The target was the dinitrogenase iron-molybdenum cofactor biosynthesis protein from an Acidobacteriota bacterium, possibly a single domain of it.

Target sequence: MIVDGKCPVAEGWAVTVVVAKEDKKEEKCIMKVAVSTLGKTMEDKIDPRFGRAQGFVFYDTESGDSEYTGNGENIALAQGAGTQTAQFIADKGVEMVISGHFGPKAAQVLQTAGIQMKEAEPAWTVKEAIEQLVKG

Starting nanobody, numbered sequentially along the chain: QVQLVESGGGLVQAGGSLRLSCAASGSISSILRMGWYRQAPGKQRELVATIFSNGHISYADSVKGRFTISRDNAKNTVYLQMNSLKPEDTAVYYCRHLIQIGSPYFSYWGQGTQVTVSS

This is the structural model for those sequences.
Amino acid sequence: MIVDGKCPVAEGWAVTVVVAKEDKKEEKCIMKVAVSTLGKTMEDKIDPRFGRAQGFVFYDTESGDSEYTGNGENIALAQGAGTQTAQFIADKGVEMVISGHFGPKAAQVLQTAGIQMKEAEPAWTVKEAIEQLVKG
Amino acid sequence: QVQLVESGGGLVQAGGSLRLSCAASGSISSILRMGWYRQAPGKQRELVATIFSNGHISYADSVKGRFTISRDNAKNTVYLQMNSLKPEDTAVYYCRHLIQIGSPYFSYWGQGTQVTVSS
């Protein structure tokens, strides 16, 4: 566990690599996760679409609080929904996004912003996705 | 190991200005994201401003027009210029960066610096 203003990375491939190499564990800490959803709550199903997702649940890993924001403006775009959604997610301070398929332009925006991308099983709820991919 | 160190906090009267700095040191390949967060007593930590590696900048609505984030890439340092300060800006301010070390990247917090705005 990292103290002194650092926190462990709770999820992702980088965590397993770092844990294997040092006496002290240094993990990437994920503070805010966005999950695309067909509903509005932790108990609703994920939306497999990223750029044209209905909306996102934003989950704070420290407090356990969540909030929902719709994605209606980006759903209506003729072009660029993926990149606009990716920037919107980044502007919220998100460090991991959970959804279905990420198009290459959206993925590039997310990667450049330092956002991990995780693909959820289509049948999962938001809560299940977080339990499987963030908590792990 | 990477360390983030904030400085520049203090006591200031409403309407005044402060400039915060956050210097990153250690083994750093690149910094993907530099951000400022704040936490007032009894409240959750909130995002204030972010500057991304490509130069894109985002602000919380509560600080737009009053705060400016900037960076000096040569020094791995990010700044937060805070103007027109209000008592509700009183908080501990933290920097948080996403930093790449070799192949993986990591997130780090600074220790925090107190900003107190008196009316």

All structures and outcomes here were computed from predictions of the binding interface, and none was measured.

Y105P left predicted affinity essentially unchanged. In the binder's CDR3, Y105 had rested against target K28 and G114 and hydrogen-bonded to the G114 backbone. Proline only grazed G114, and as the binder shifted, its L32 lost G114 and its L98 lost target E95. The contacts did not explain why these losses cost so little. The starting design remained the baseline.

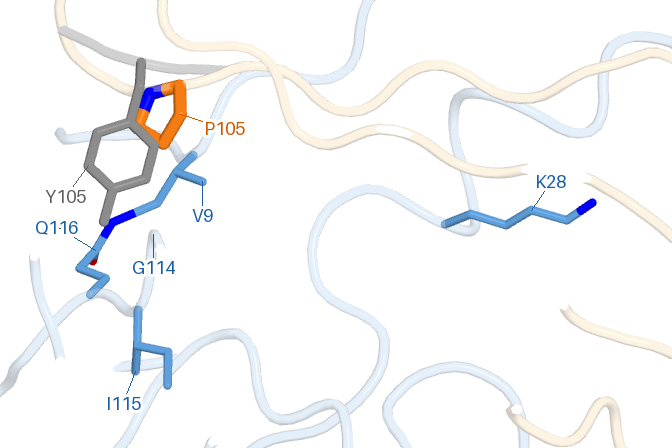
Y105P beside target K28, G114 and Q116, with the old side chain gray, the new one orange and target residues blue. In every panel, a dashed line is a polar contact in that particular model; the text counts only contacts that most of the models share.

L32I+F52P+S107Y made predicted binding far weaker, and the variant could not be placed reliably on the target. Binder L32 in CDR1 had contacted target G114, F52 in CDR2 had covered A90 and A113, and S107 in CDR3 had hydrogen-bonded to the C29 backbone. Any of these could have been the costly change.

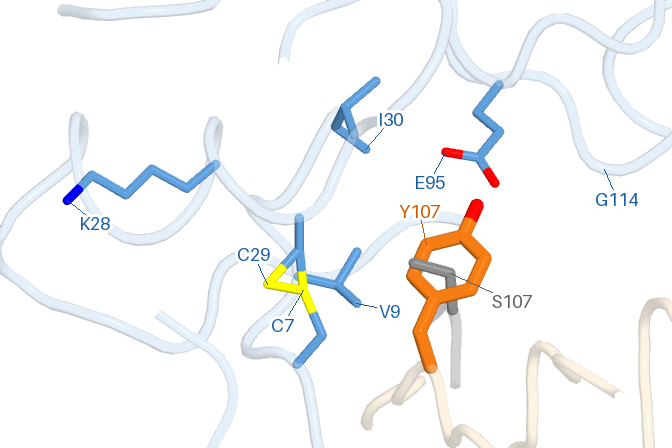
S107Y near target K28, C29 and E95.

With P104R, predicted affinity fell. Neither proline nor arginine held a lasting target contact at this CDR3 position, but the binder moved: its L32 and Y105 stopped resting on target G114, and L98 left E95. Proline restricts the backbone, so it may have been positioning its neighbors.

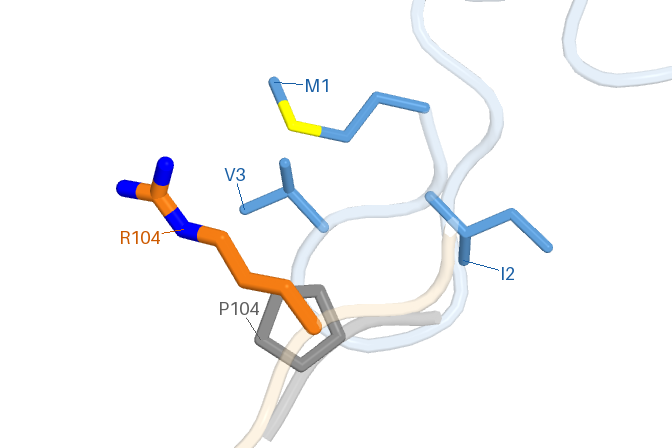
P104R near target M1, I2 and V3, with the old binder overlaid on the new pose.

F52W+L98V+P104T lowered predicted affinity sharply and left the binding arrangement uncertain. Tryptophan may have been too large for the space F52 occupied over target A90 and A113, or valine too short to replace L98 against E95 and G114. The loss of P104 was also a suspect.

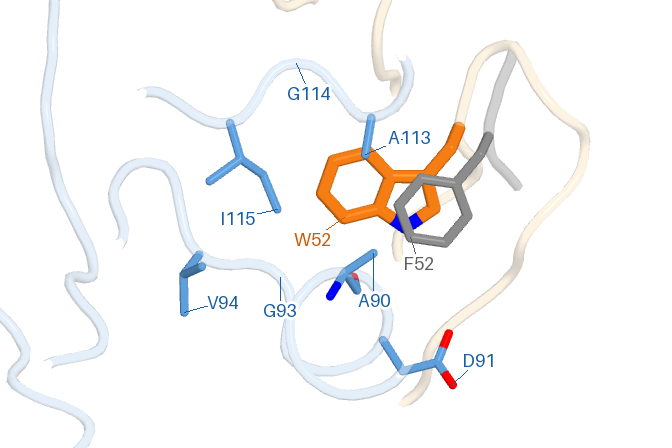
F52W near target A90, D91 and A113.

For F52L+S103W+S107A, predicted binding was much weaker, again without a dependable model of the complex. The variant removed the aromatic ring at binder position 52, added bulk at a CDR3 site with no stable contact, and deleted the S107 hydroxyl near target C29. Their effects could not be separated.

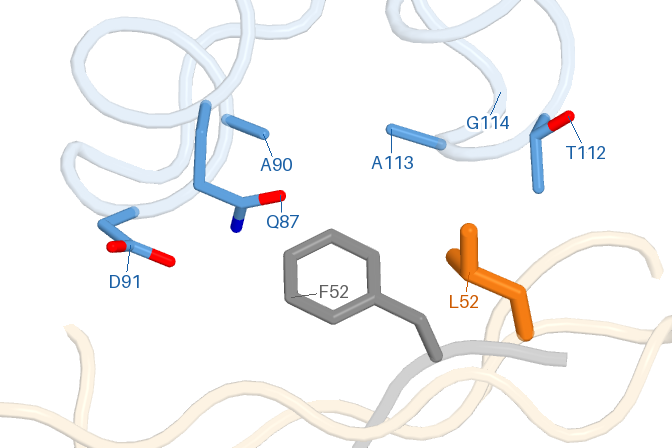
F52L near target A90, T112 and A113.

S53G weakened predicted binding. This CDR2 serine had only brushed target T112, and glycine lost even that. The binder shifted and its L98 parted from target E95, so the added backbone flexibility may have mattered more than the small contact.

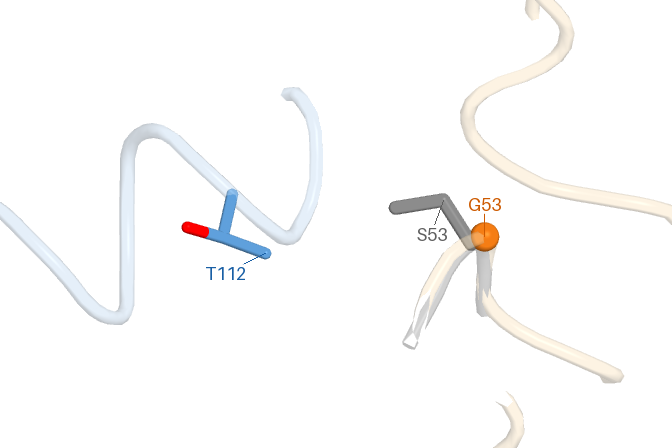
S53G beside target T112.

Predicted affinity fell with S103A. The binder changed position, but neither serine nor alanine engaged the target consistently, so the contacts offered no explanation.

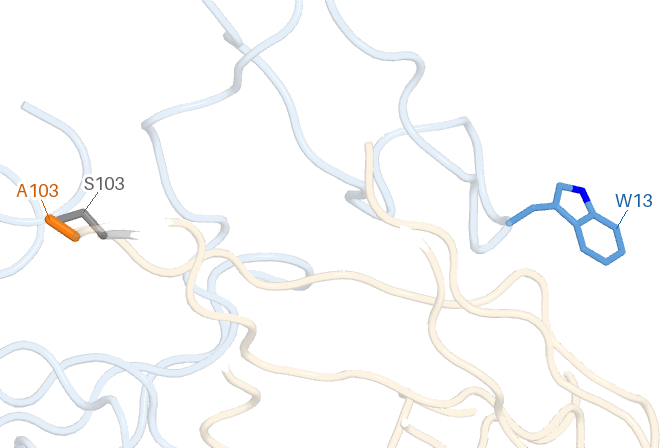
S103A near target W13.

R96K gave weaker predicted binding. At the base of CDR3, R96 had formed a salt bridge with target E95, hydrogen-bonded to the C29 backbone and lain against M31. Lysine kept only the salt bridge, and the displaced binder also lost the contacts of L32 with G114, L98 with E95 and framework W109 with M31. Charge alone seemed insufficient: arginine's broad, flat guanidinium group can serve several partners at once.

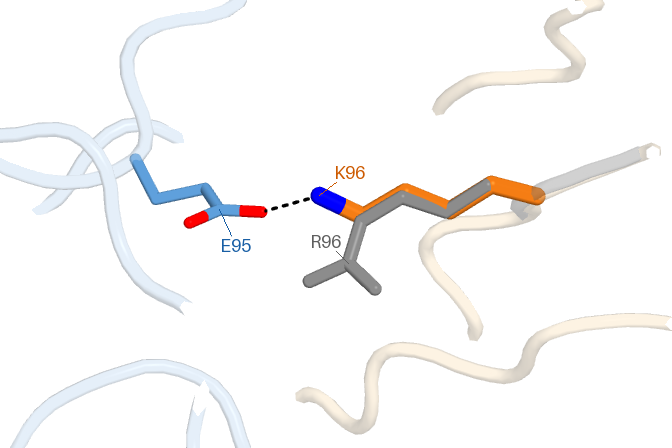
R96K beside target E95, with the old binder overlaid on the new pose.

Y105A reduced predicted affinity. Alanine kept none of the tyrosine's contacts with target K28 and G114, and a new contact between binder F106 and target E26 did not compensate. Since proline had been tolerated, the position apparently did not require an aromatic ring, though it may have needed to reach G114.

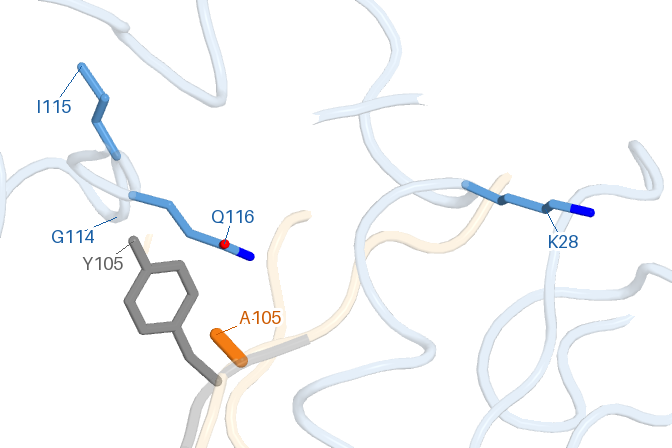
Y105A near target K28, G114 and Q116.

With N54M+Y105P+F106V, predicted affinity dropped steeply, and no trustworthy placement emerged. Binder N54 in CDR2 had made no stable contact, whereas F106 had leaned on target V18. Y105P had been neutral alone, which pointed to the other substitutions or to the combination.

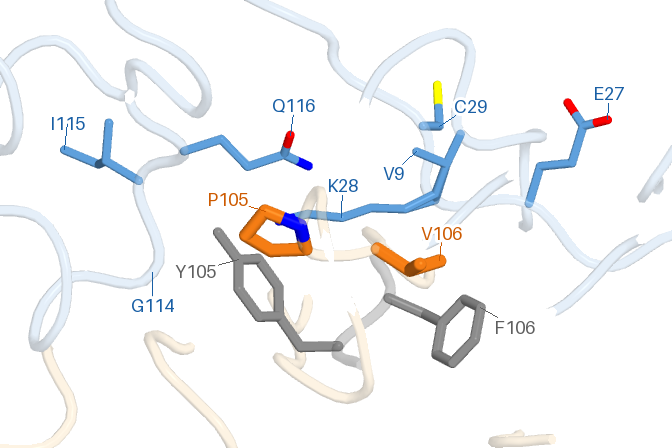
Y105P+F106V near target K28, C29 and G114, with the variant overlaid on the earlier design's pose.

H56N+L98F+S103E left predicted binding far weaker and the complex poorly defined. In CDR2, H56 had hydrogen-bonded to Q87 and D91 on a target helix, and asparagine may not have spanned them. Phenylalanine at 98 might have crowded target E95 and G114, while glutamate at 103 added a negative charge. None was tested alone.

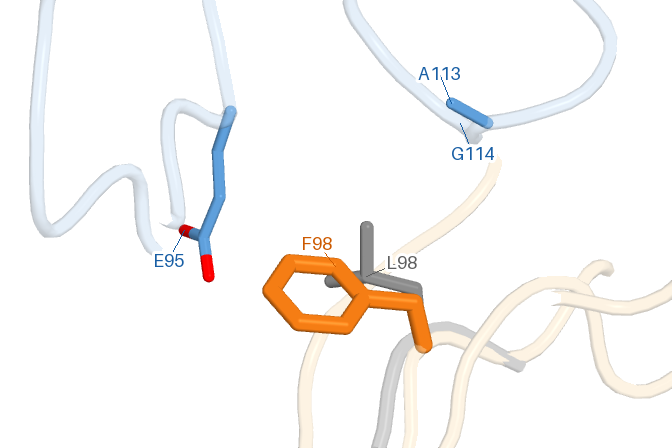
L98F near target E95, A113 and G114, with the variant overlaid on the earlier design's pose.

N54V+H56Y+R96L caused a large fall in predicted affinity, with no reliable docking arrangement. Leucine could supply neither the salt bridge of binder R96 to target E95 nor its hydrogen bond to C29. That was a plausible cause, although the CDR2 changes beside target Q87 could also have contributed.

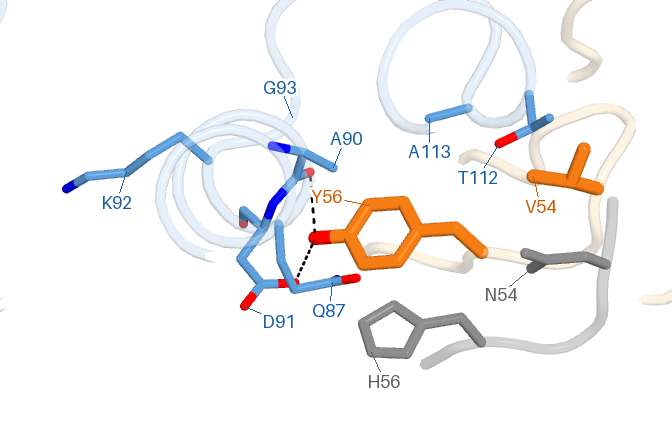
N54V+H56Y near target Q87, D91 and T112.

P104R+Y105P+F106V raised predicted affinity and became the baseline. In the shifted complex, binder R104 lightly touched target K21, P105 sat against G114, and V106 had no lasting partner. Binder R96 lost its hydrogen bond to C29, and L98 lost E95, so the contacts did not account for the gain. Alone, P104R had hurt and Y105P had been neutral, while Y105P+F106V had fared badly alongside N54M. These neighboring substitutions may have reshaped CDR3 together.

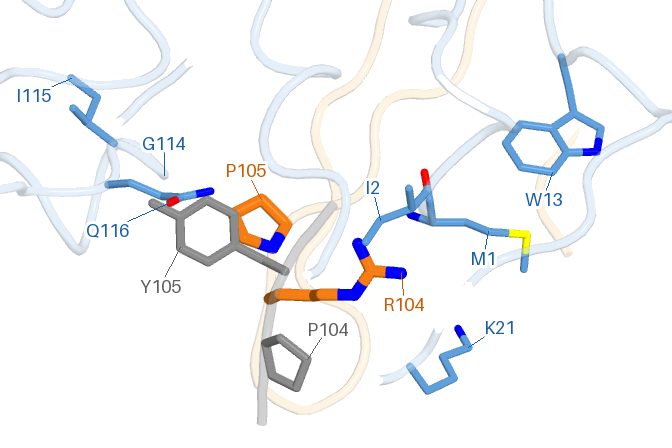
P104R+Y105P near target K21, G114 and Q116.

On that baseline, N54Y+P105R+S107A made predicted binding stronger and was carried forward. Binder N54 had by then been grazing target Q87; tyrosine hydrogen-bonded to it and lay across Q87, T112 and A113. R105 kept the G114 contact, added a hydrogen bond to its backbone and reached Q116. Position 107 had no stable contact before or after, and binder R96 gained contact with M31 as the pose adjusted. Y54 and R105 both paired a broad surface with hydrogen bonding and were the likely contributors, but neither was isolated.

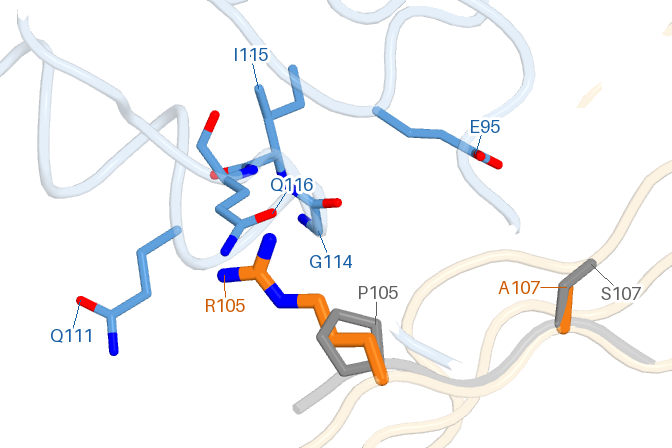
P105R+S107A near target Q111, G114 and Q116, with the old binder overlaid on the new pose.

Predicted affinity fell sharply with S58E, and the binder's placement became uncertain. S58, at the end of CDR2, had sat against target D91. Glutamate probably brought a longer, negatively charged side chain too close to that aspartate, making repulsion and crowding both plausible.

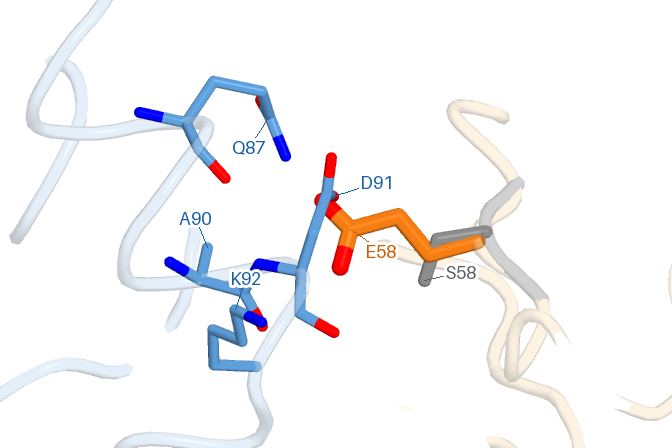
S58E near target D91 and K92, with the variant overlaid on the earlier design's pose.

L98I strengthened predicted binding and joined the baseline. Binder L98 had been contacting only target G114, whereas isoleucine, with a shift in pose, reached both G114 and E95. The two side chains are equal in size, so branching closer to the backbone probably gave a better fit against these target loops.

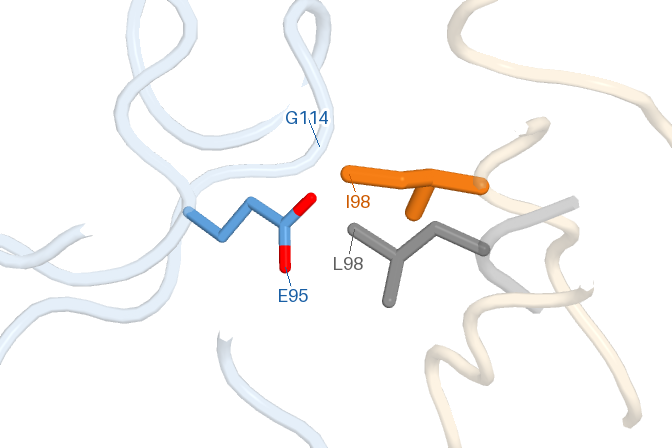
L98I beside target E95 and G114.

H56N+R96S+R105Q made predicted binding much weaker, with no convincing model of the complex. In the baseline, binder H56 had engaged target Q87 and D91, R96 had held C29, M31 and E95, and R105 had hydrogen-bonded to the backbones of Q111 and I115. The replacements were polar but shorter or smaller, and uncharged, so several anchors may have gone together.

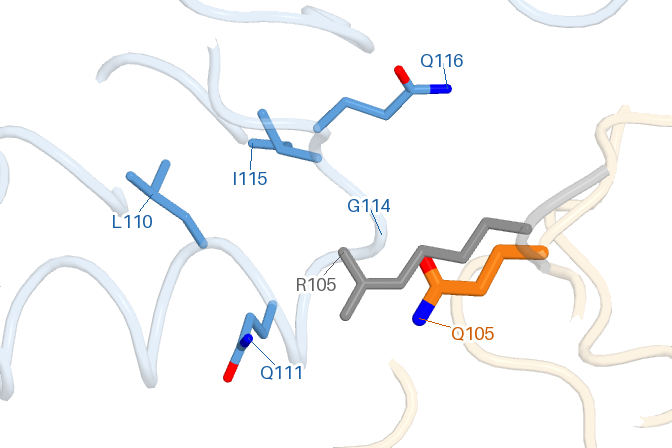
R105Q near target Q111, G114 and I115, with the variant overlaid on the earlier design's pose.

The best design carried N54Y+L98I+P104R+Y105R+F106V+S107A. Its predicted binding was far stronger than that of the starting nanobody, and its interface was modelled with confidence.

Final sequence: QVQLVESGGGLVQAGGSLRLSCAASGSISSILRMGWYRQAPGKQRELVATIFSYGHISYADSVKGRFTISRDNAKNTVYLQMNSLKPEDTAVYYCRHIIQIGSRRVAYWGQGTQVTVSS

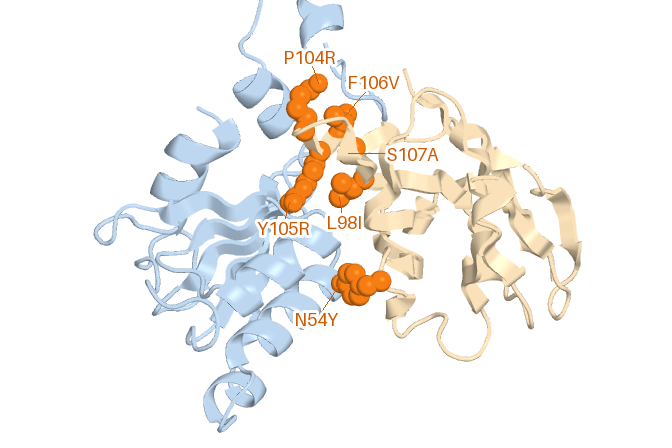
The whole final complex, with the target pale blue, the binder pale orange and side chains that differ from the start as orange spheres.

Taken together, the predictions favored a binder that covered the target helices around Q87 to D91 and T112 to A113 while engaging E95 and the G114 loop. In the binder's CDR2, that meant aromatic F52 over A90 and A113, tyrosine at 54 beside Q87, histidine at 56 bridging Q87 and D91, and a small, uncharged residue at 58. In CDR3, they favored arginine at 96 for target C29, M31 and E95, isoleucine at 98 against E95 and G114, and arginine at 105 to reach the backbone around G114. R104 formed a salt bridge with target E26 in the final model, but appeared useful only alongside changes to its neighbors.

Binder residues that stayed unchanged supplied further contacts: L32 with target G114, R33 with the V94 and A113 backbones, and framework Q44 with D65, R45 with E62, and Y37 and W109 with M31.

The predictions argued against an acidic side chain facing target D91, lysine at binder position 96, alanine at 103 or 105, and glycine at 53. Every variant that replaced F52 or H56 also fared badly, although always with other substitutions, so the case for keeping those residues was less direct.